The target was a cytidyltransferase-like domain-containing protein from Endopterygota: MLPKVILIACGSFSPPTPMHFRMFEIARDYFQQMGTHEVVGGIVSPVHDSYGKKGLVVAKHRIAMLKLALKSSEWIRMSDWETQQDGWTRTRITLQYHQNYINSLLSDDSNRDTVPSWLPGNLKQMTGTVQVKLLCGADLLESWNVPGLWENDDCYVHIELSK

The starting design was an 83-residue minibinder: GEFKIDIESTFQEAMQVLQFTKDQAGEYDMHASIDMLAEKNKKGENIILTHMIIKAKDEKLTKFLRRLFDSFLKSNGIKHKIN

The two are predicted to dock like this:
């Protein structure tokens, strides 16, 4: 029985690009090739409007674009939780929220009336643990001295190097 | 040709390996595909699992790079397996 993973990518997605979704496919292929984990879902989490990036498209439009881009995806879903907070949240907090929600749902014997749209459809039927792992881009790795991100988070990154 | 390296390390060691690999990719006609996963070992310690595929068209260069990476990893005491 392999540990189960839900991959989460945090970013501006302003606009979303095919590479954003290709990174999920690369990560899923890695886990399948290594045979160490079962990838059971993916979450795209757009950042709050108050993130201090020039030219950031408003969250309502970024969310609309993500919904269209993910329309045909069987396993990657969008979470708008970050955009609904009072301000910008650190990536660690976003990861903690989603992980805690999943843990609470898996330990709860009762059915809930409403579940977030970012949950895999069969989560309640899964056995064992489900871990949220951060899907990092190469630009996040370049900030490797950021305290707490790499040492305390379960992260995955894919890197290509050539001349 | 190509060879593969699997590494179990600390975060600091993984960044050292990444920097070394960047340096070689800037110097030689080679390509590296690198996957890094943060995980916990059986003792509950934080580790980085690194899987690298190193490719070069020149077979002599491939053999040289294989020895170079093995030497680098050994001299820095970094636990690894090369295939």

At the site, the binder's second strand paired backbone to backbone with the target strand running from Cys155 to Leu161. The binder's first helix lay over the target's Leu141, Trp144, Ile159 and Leu161, while its third strand reached the target's Trp150 and Met34. Below, residues numbered above 83 are the target's, and lower ones are the binder's unless I say otherwise. All structures and binding effects here came from calculation, with nothing measured in the lab.

The first mutant combined A32S, A38K and E39K, and predicted binding was improved. All three sat on the pairing strand. Lys38 kept the backbone pairing with Cys155 and, unlike alanine, lay against Trp144 and Trp150 and hydrogen-bonded to the backbone of Trp150 and Asp153. Lysine suits such a spot, with a greasy stem for the rings and an amine for the carbonyls. Ser32 kept the backbone bond to Leu161, while Lys39 gave up glutamate's salt bridge with Lys133 and hydrogen bond to the target's His37. Lys38 seemed the likeliest contributor, though it was not isolated. This mutant became the template.

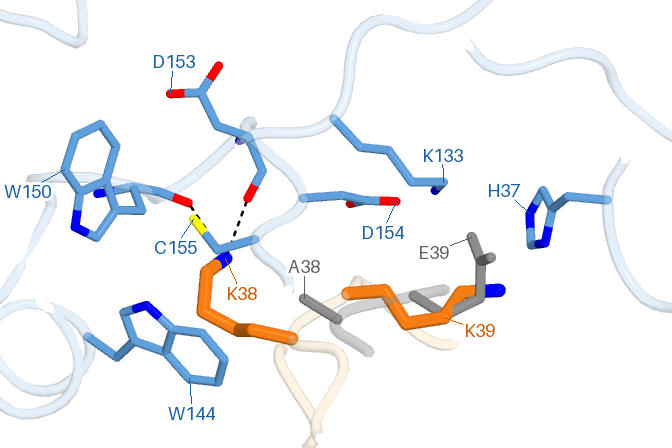
A38K and E39K near the target's Lys133, Trp144, Trp150, Asp153 and Cys155, with old side chains gray, new ones orange and target residues blue. Each close-up shows one of several predicted models, with close polar atoms joined by dashes; a bond that most other predictions lack is treated as absent in the text.

F11Y, L18M and K40R together were disfavored by the calculation. On the first helix, Tyr11 stayed against Trp144 and Asn145 but lost phenylalanine's contact with Leu141, and Met18 met Ile159 much as leucine had. On the pairing strand, Lys40 had made a salt bridge and a backbone hydrogen bond with Glu151, and arginine kept neither despite its matching charge. That loss may have mattered, but the edits could not be separated.

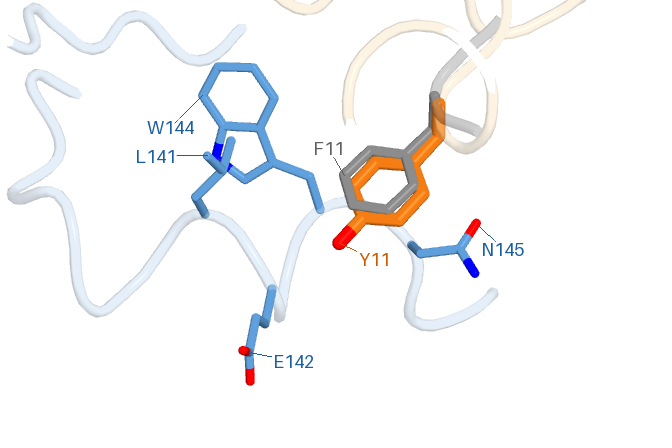
F11Y beside the target's Leu141, Glu142, Trp144 and Asn145.

With L18A and Y28A, predicted binding was sharply reduced. Leu18 had reached from the helix to Ile159, whereas alanine only grazed Leu161, and Ile34 lost its hold on Leu161 too. Loop position 28 hardly met Lys163 with either side chain. A hole in the hydrophobic contact is a reasonable inference, although Tyr28 might also have supported the binder's fold.

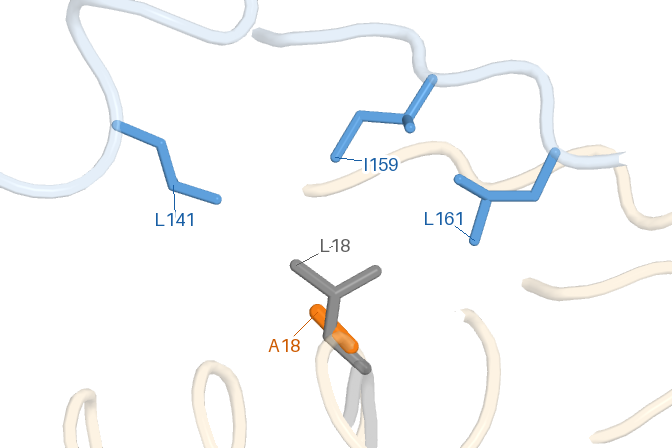
L18A with the target's Leu141, Ile159 and Leu161.

The pair F11I and Q12E was computed to be strongly unfavorable. Phe11 had spanned Leu141, Trp144 and Asn145, but isoleucine kept only Trp144, suggesting that a shorter, branched side chain could not cover what a flat ring did. Its helix neighbor at position 12 only brushed Asn145, before and after.

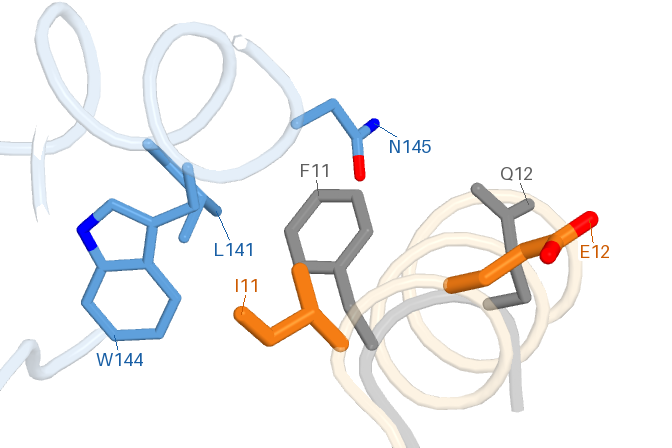
F11I and Q12E facing the target's Leu141, Trp144 and Asn145.

Next came I34L and D35F, which the calculation heavily disfavored. Leu34 kept the backbone bond to Ile159 but lost the side-chain contact with it. Asp35 had hydrogen-bonded to Tyr156 and His158 and rested against the target's Tyr30. Phenylalanine, unable to make those bonds, lay against His158 and the target's Ala27. Farther along the strand, Lys38 lost its backbone pairing with Cys155, so the edits seem to have loosened the shared sheet.

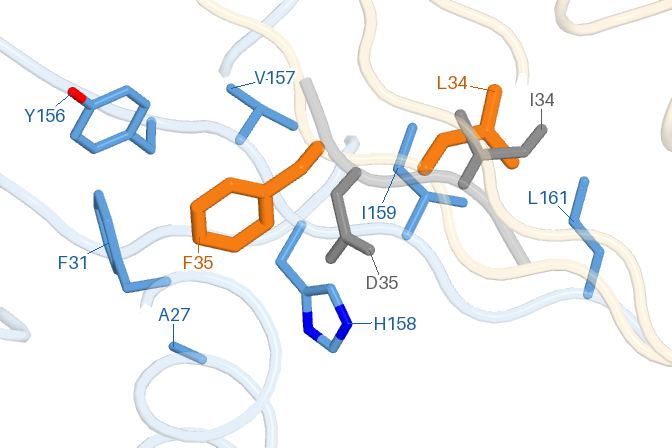
I34L and D35F among the target's Ala27, Tyr156, His158, Ile159 and Leu161.

For L37Y with K38E, predicted binding was greatly reduced. The calculation could not place this mutant reliably, so its contacts are unknown. In the template, Leu37 had rested on the target's Phe31, where tyrosine may have been too bulky. Glutamate at position 38 could not donate lysine's hydrogen bonds to backbone carbonyls, and would bring negative charge toward an already acidic loop.

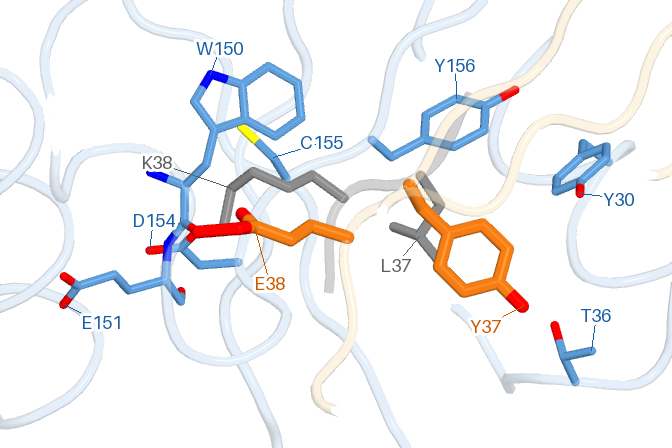
L37Y and K38E with the target's Tyr30, Trp150, Glu151, Asp154, Cys155 and Tyr156.

A mutant carrying D35Q, K38E and I48T was also computed to be very unfavorable. It had no dependable binding position either. Besides reversing the charge at 38, it replaced the short aspartate that bonded to Tyr156 and His158 with a longer, neutral residue, and made the third strand's Ile48, which had touched Trp144, smaller and more polar. Any of these could have contributed.

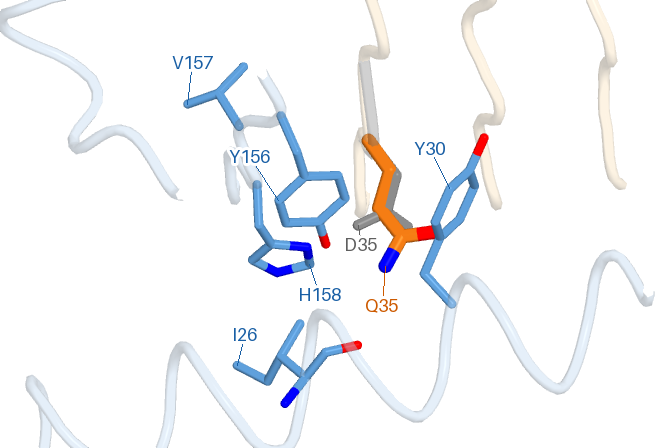
D35Q, with the mutant laid onto the template's pose, near the target's Tyr30, Tyr156 and His158.

Combining Q12Y with H51S reduced predicted binding by a wide margin. From the third strand, His51 had nestled against the target's Tyr30 and Met34 and hydrogen-bonded to its Gln33. Serine was left with only a glancing contact to that tyrosine, and Tyr12 found no consistent partner. Losing the histidine ring, which offers both a packing face and polar nitrogens, was the more visible cost.

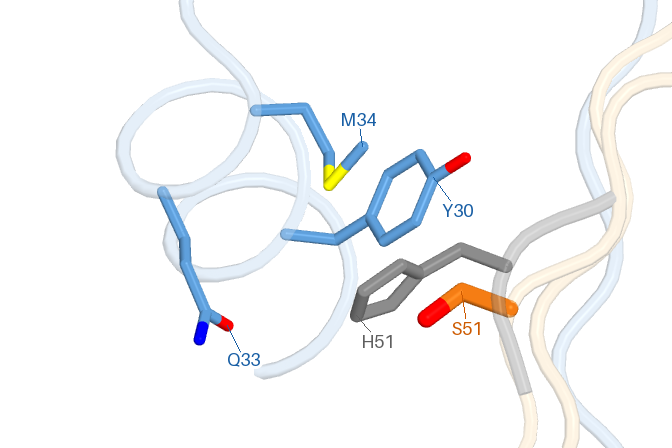
H51S opposite the target's Tyr30, Gln33 and Met34.

The calculation strongly disfavored F11H, S32P and L37K together. No trustworthy complex emerged, leaving only general chemistry to go on. Proline lacks the backbone NH used in strand pairing, and Ser32 had paired with Leu161. Histidine put a more polar ring where Phe11 had met Leu141 and Trp144, and lysine put a charge where Leu37 had met the target's Phe31.

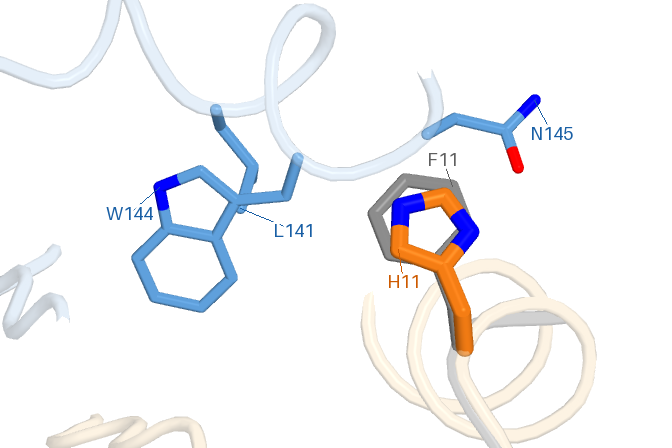
F11H, with the mutant laid onto the template's pose, beside the target's Leu141, Trp144 and Asn145.

K4E plus E27F was computed to be unfavorable. Both lay at the rim of the interface. Position 4, on the first strand, only skimmed the target's Gln33 with either charge, and Phe27, at the end of the helix, gained a backbone hydrogen bond with Lys163. The contacts did not explain this outcome.

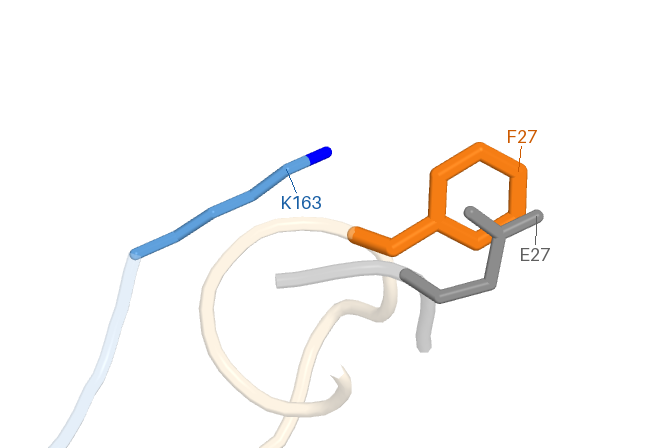
E27F next to the target's Lys163.

When G26E, S32A and K38A were made together, predicted binding was much reduced. Position 26 on the helix remained marginal to Lys163, and Ala32 kept the backbone bond to Leu161. Ala38 still paired with Cys155 and touched Trp150, but the Trp144 contact and the hydrogen bonds to Trp150 and Asp153 were gone. This supported a role for Lys38, without separating it from the other two edits.

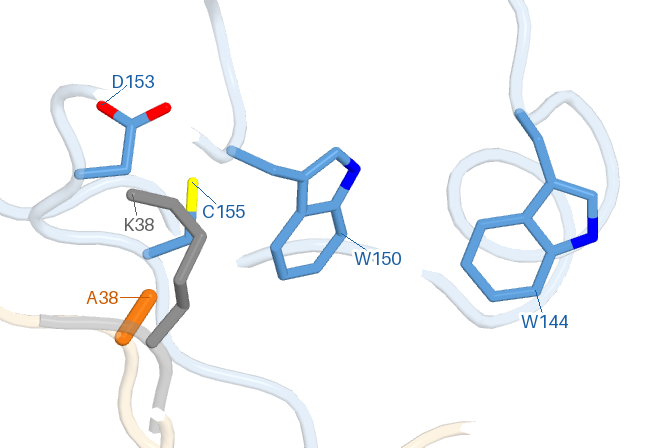
K38A with the target's Trp144, Trp150, Asp153 and Cys155.

A25K with D35R was heavily disfavored by the calculation. The mutant's placement was too uncertain to read contacts from. Ala25 had sat close against Leu161 and Ser162, possibly leaving little room for lysine. Arginine replaced the compact hydrogen-bond acceptor facing Tyr156 and His158 with a long, positive donor.

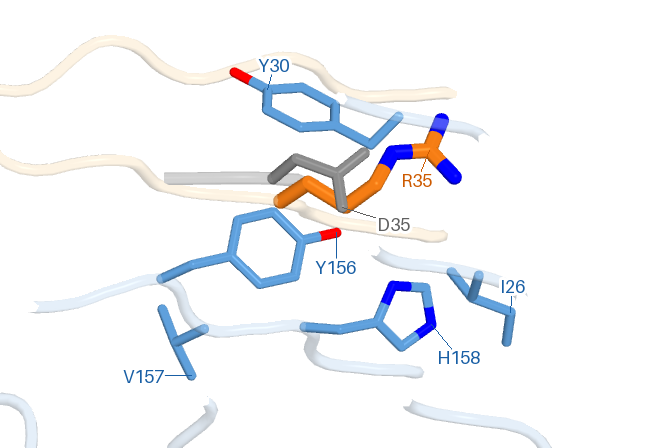
D35R amid the target's Ile26, Tyr30, Tyr156, Val157 and His158.

The edits I34Y and K39E were computed to be highly unfavorable. Tyr34 retained isoleucine's contacts with Ile159 and Leu161 and added a backbone hydrogen bond with His158, so it showed no obvious defect. Glu39 regained the hydrogen bond to the target's His37 but sat near the like-charged Asp153, and Lys38 lost its packing against Cys155. Repulsion may have contributed, though the contacts hardly accounted for so large a drop.

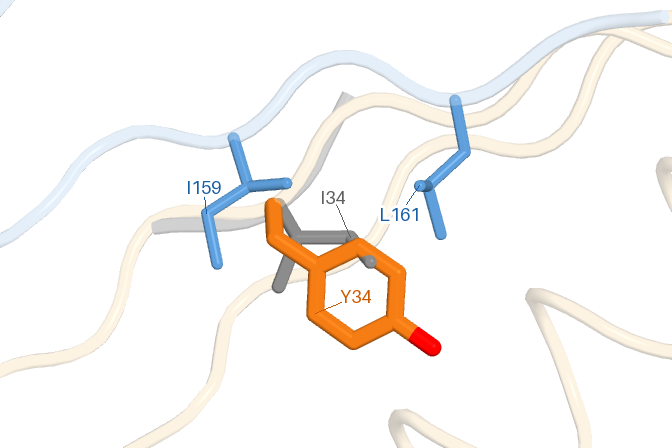
I34Y against the target's Ile159 and Leu161.

Predicted binding was steeply reduced for M15F with A25E, both on the first helix. The binder shifted on the target. Met15 had touched Leu141, whereas Phe15 met Leu140 and the target's Met23 and Ile26. Glu25 stayed against Leu161 and Ser162 and hydrogen-bonded to the latter's backbone, but Ser32 lost its pairing with Leu161 and Tyr30 of the target lost contact with Asp35. The larger side chains probably did not fit the original arrangement.

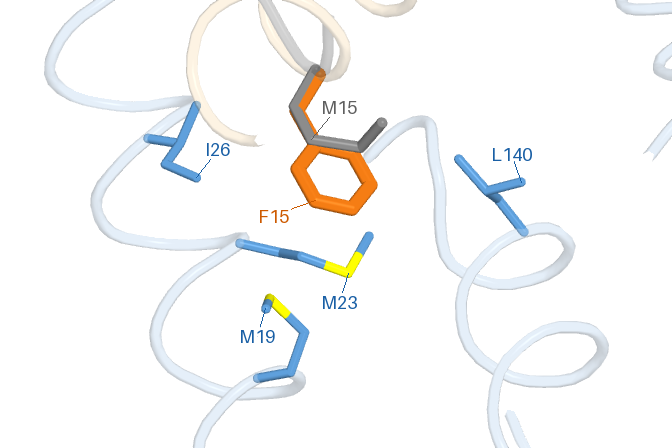
M15F, with the old binder laid onto the new pose, near the target's Met19, Met23, Ile26 and Leu140.

F11Y together with S33Y was favored by the calculation. Tyr11 kept the ring contacts with Trp144 and Asn145 and traded packing against Leu141 for a hydrogen bond to its backbone. On the pairing strand, Ser33 had scarcely reached the target, but Tyr33 lay against Glu160, and Ser32 gained a further hydrogen bond to the Leu161 backbone. F11Y had also appeared in a disfavored mutant, without its hydrogen bond, so the gain could not be assigned to it alone. This mutant became the new template.

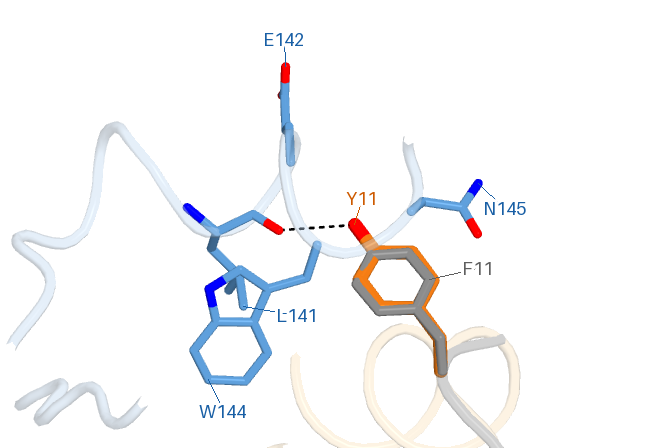
F11Y with the target's Leu141, Glu142, Trp144 and Asn145.

Against that template, L18F with K39D was computed to be very unfavorable. Phe18 added Glu142 and Leu161 to leucine's contact with Ile159, yet Ser32 lost its extra hydrogen bond. Asp39 held no lasting contact where lysine had brushed Asp154, and neighboring Lys40 lost its salt bridge and hydrogen bond with Glu151. Crowding under the helix and added negative charge beside the acidic loop were both plausible causes.

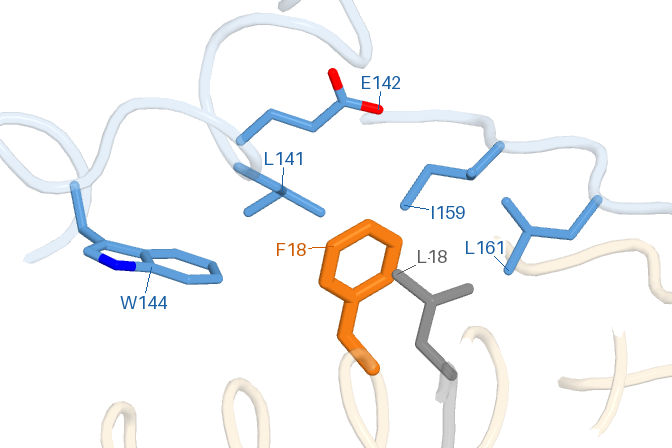
L18F among the target's Leu141, Glu142, Trp144, Ile159 and Leu161.

With K22L, E27F and L37I, predicted binding was drastically reduced. The calculation settled on no reliable arrangement. Lys22 and Glu27 on the helix had only grazed Leu161 and Lys163, while Leu37 had lain against the target's Phe31. Isoleucine branches closer to the backbone and might have fitted worse there, but E27F had been in a disfavored mutant before, and the cause remained open.

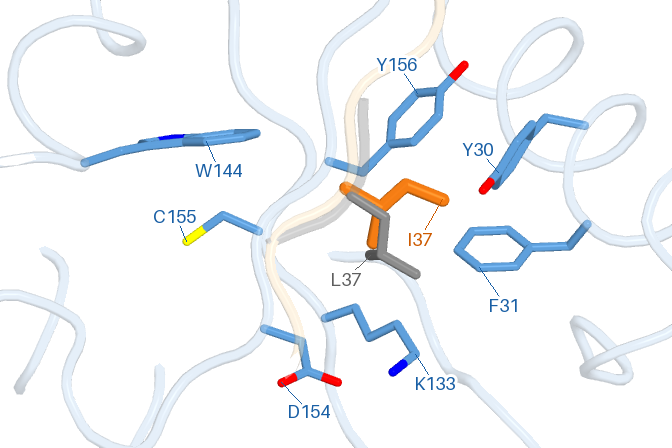
L37I, with the mutant laid onto the template's pose, near the target's Tyr30, Phe31, Lys133 and Tyr156.

The best design overall was the F11Y and S33Y mutant, which also carried A32S, A38K and E39K. Its predicted binding was greatly improved over the start, and its interface was modelled with confidence: GEFKIDIESTYQEAMQVLQFTKDQAGEYDMHSYIDMLKKKNKKGENIILTHMIIKAKDEKLTKFLRRLFDSFLKSNGIKHKIN

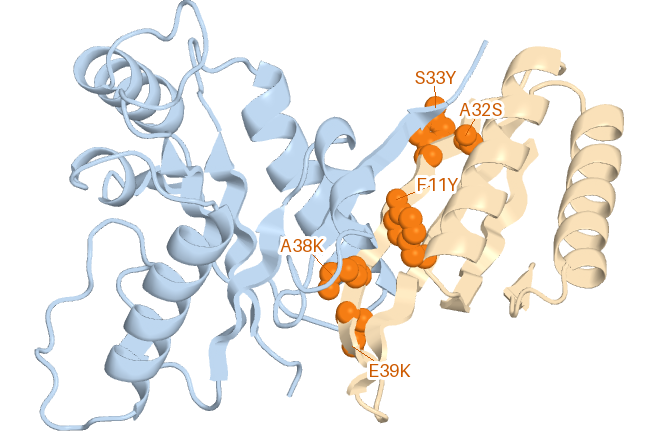
The whole final complex, with the target pale blue, the binder pale orange and side chains that differ from the start as orange spheres.

Since every edit came with others, the preferences at single positions are inferences. The predictions favored a binder strand that stayed paired with the target's Cys155 to Leu161 through positions 32, 34, 36 and 38. Along it, they favored Ile34 against Ile159 and Leu161, a short acceptor like Asp35 for Tyr156 and His158, and Leu37 against the target's Phe31, with room for Tyr33 over Glu160. Toward the target's tryptophans and acidic loop they favored lysines, with Lys38 lying along Trp144 and Trp150 and Lys40 reaching Glu151.

On the helix, they favored an aromatic ring, tyrosine or phenylalanine, at position 11 against Trp144, medium-sized hydrophobic residues at 15 and 18, and a small one at 25. On the third strand, they favored keeping Ile48 against Trp144 and His51 against the target's Tyr30, Gln33 and Met34. They disfavored mutants with acidic residues at 38 or 39, proline in the pairing strand, replacements for Asp35 or Leu37, extra bulk at 15, 18 or 25, or side chains cut short at 18, 38 or 51.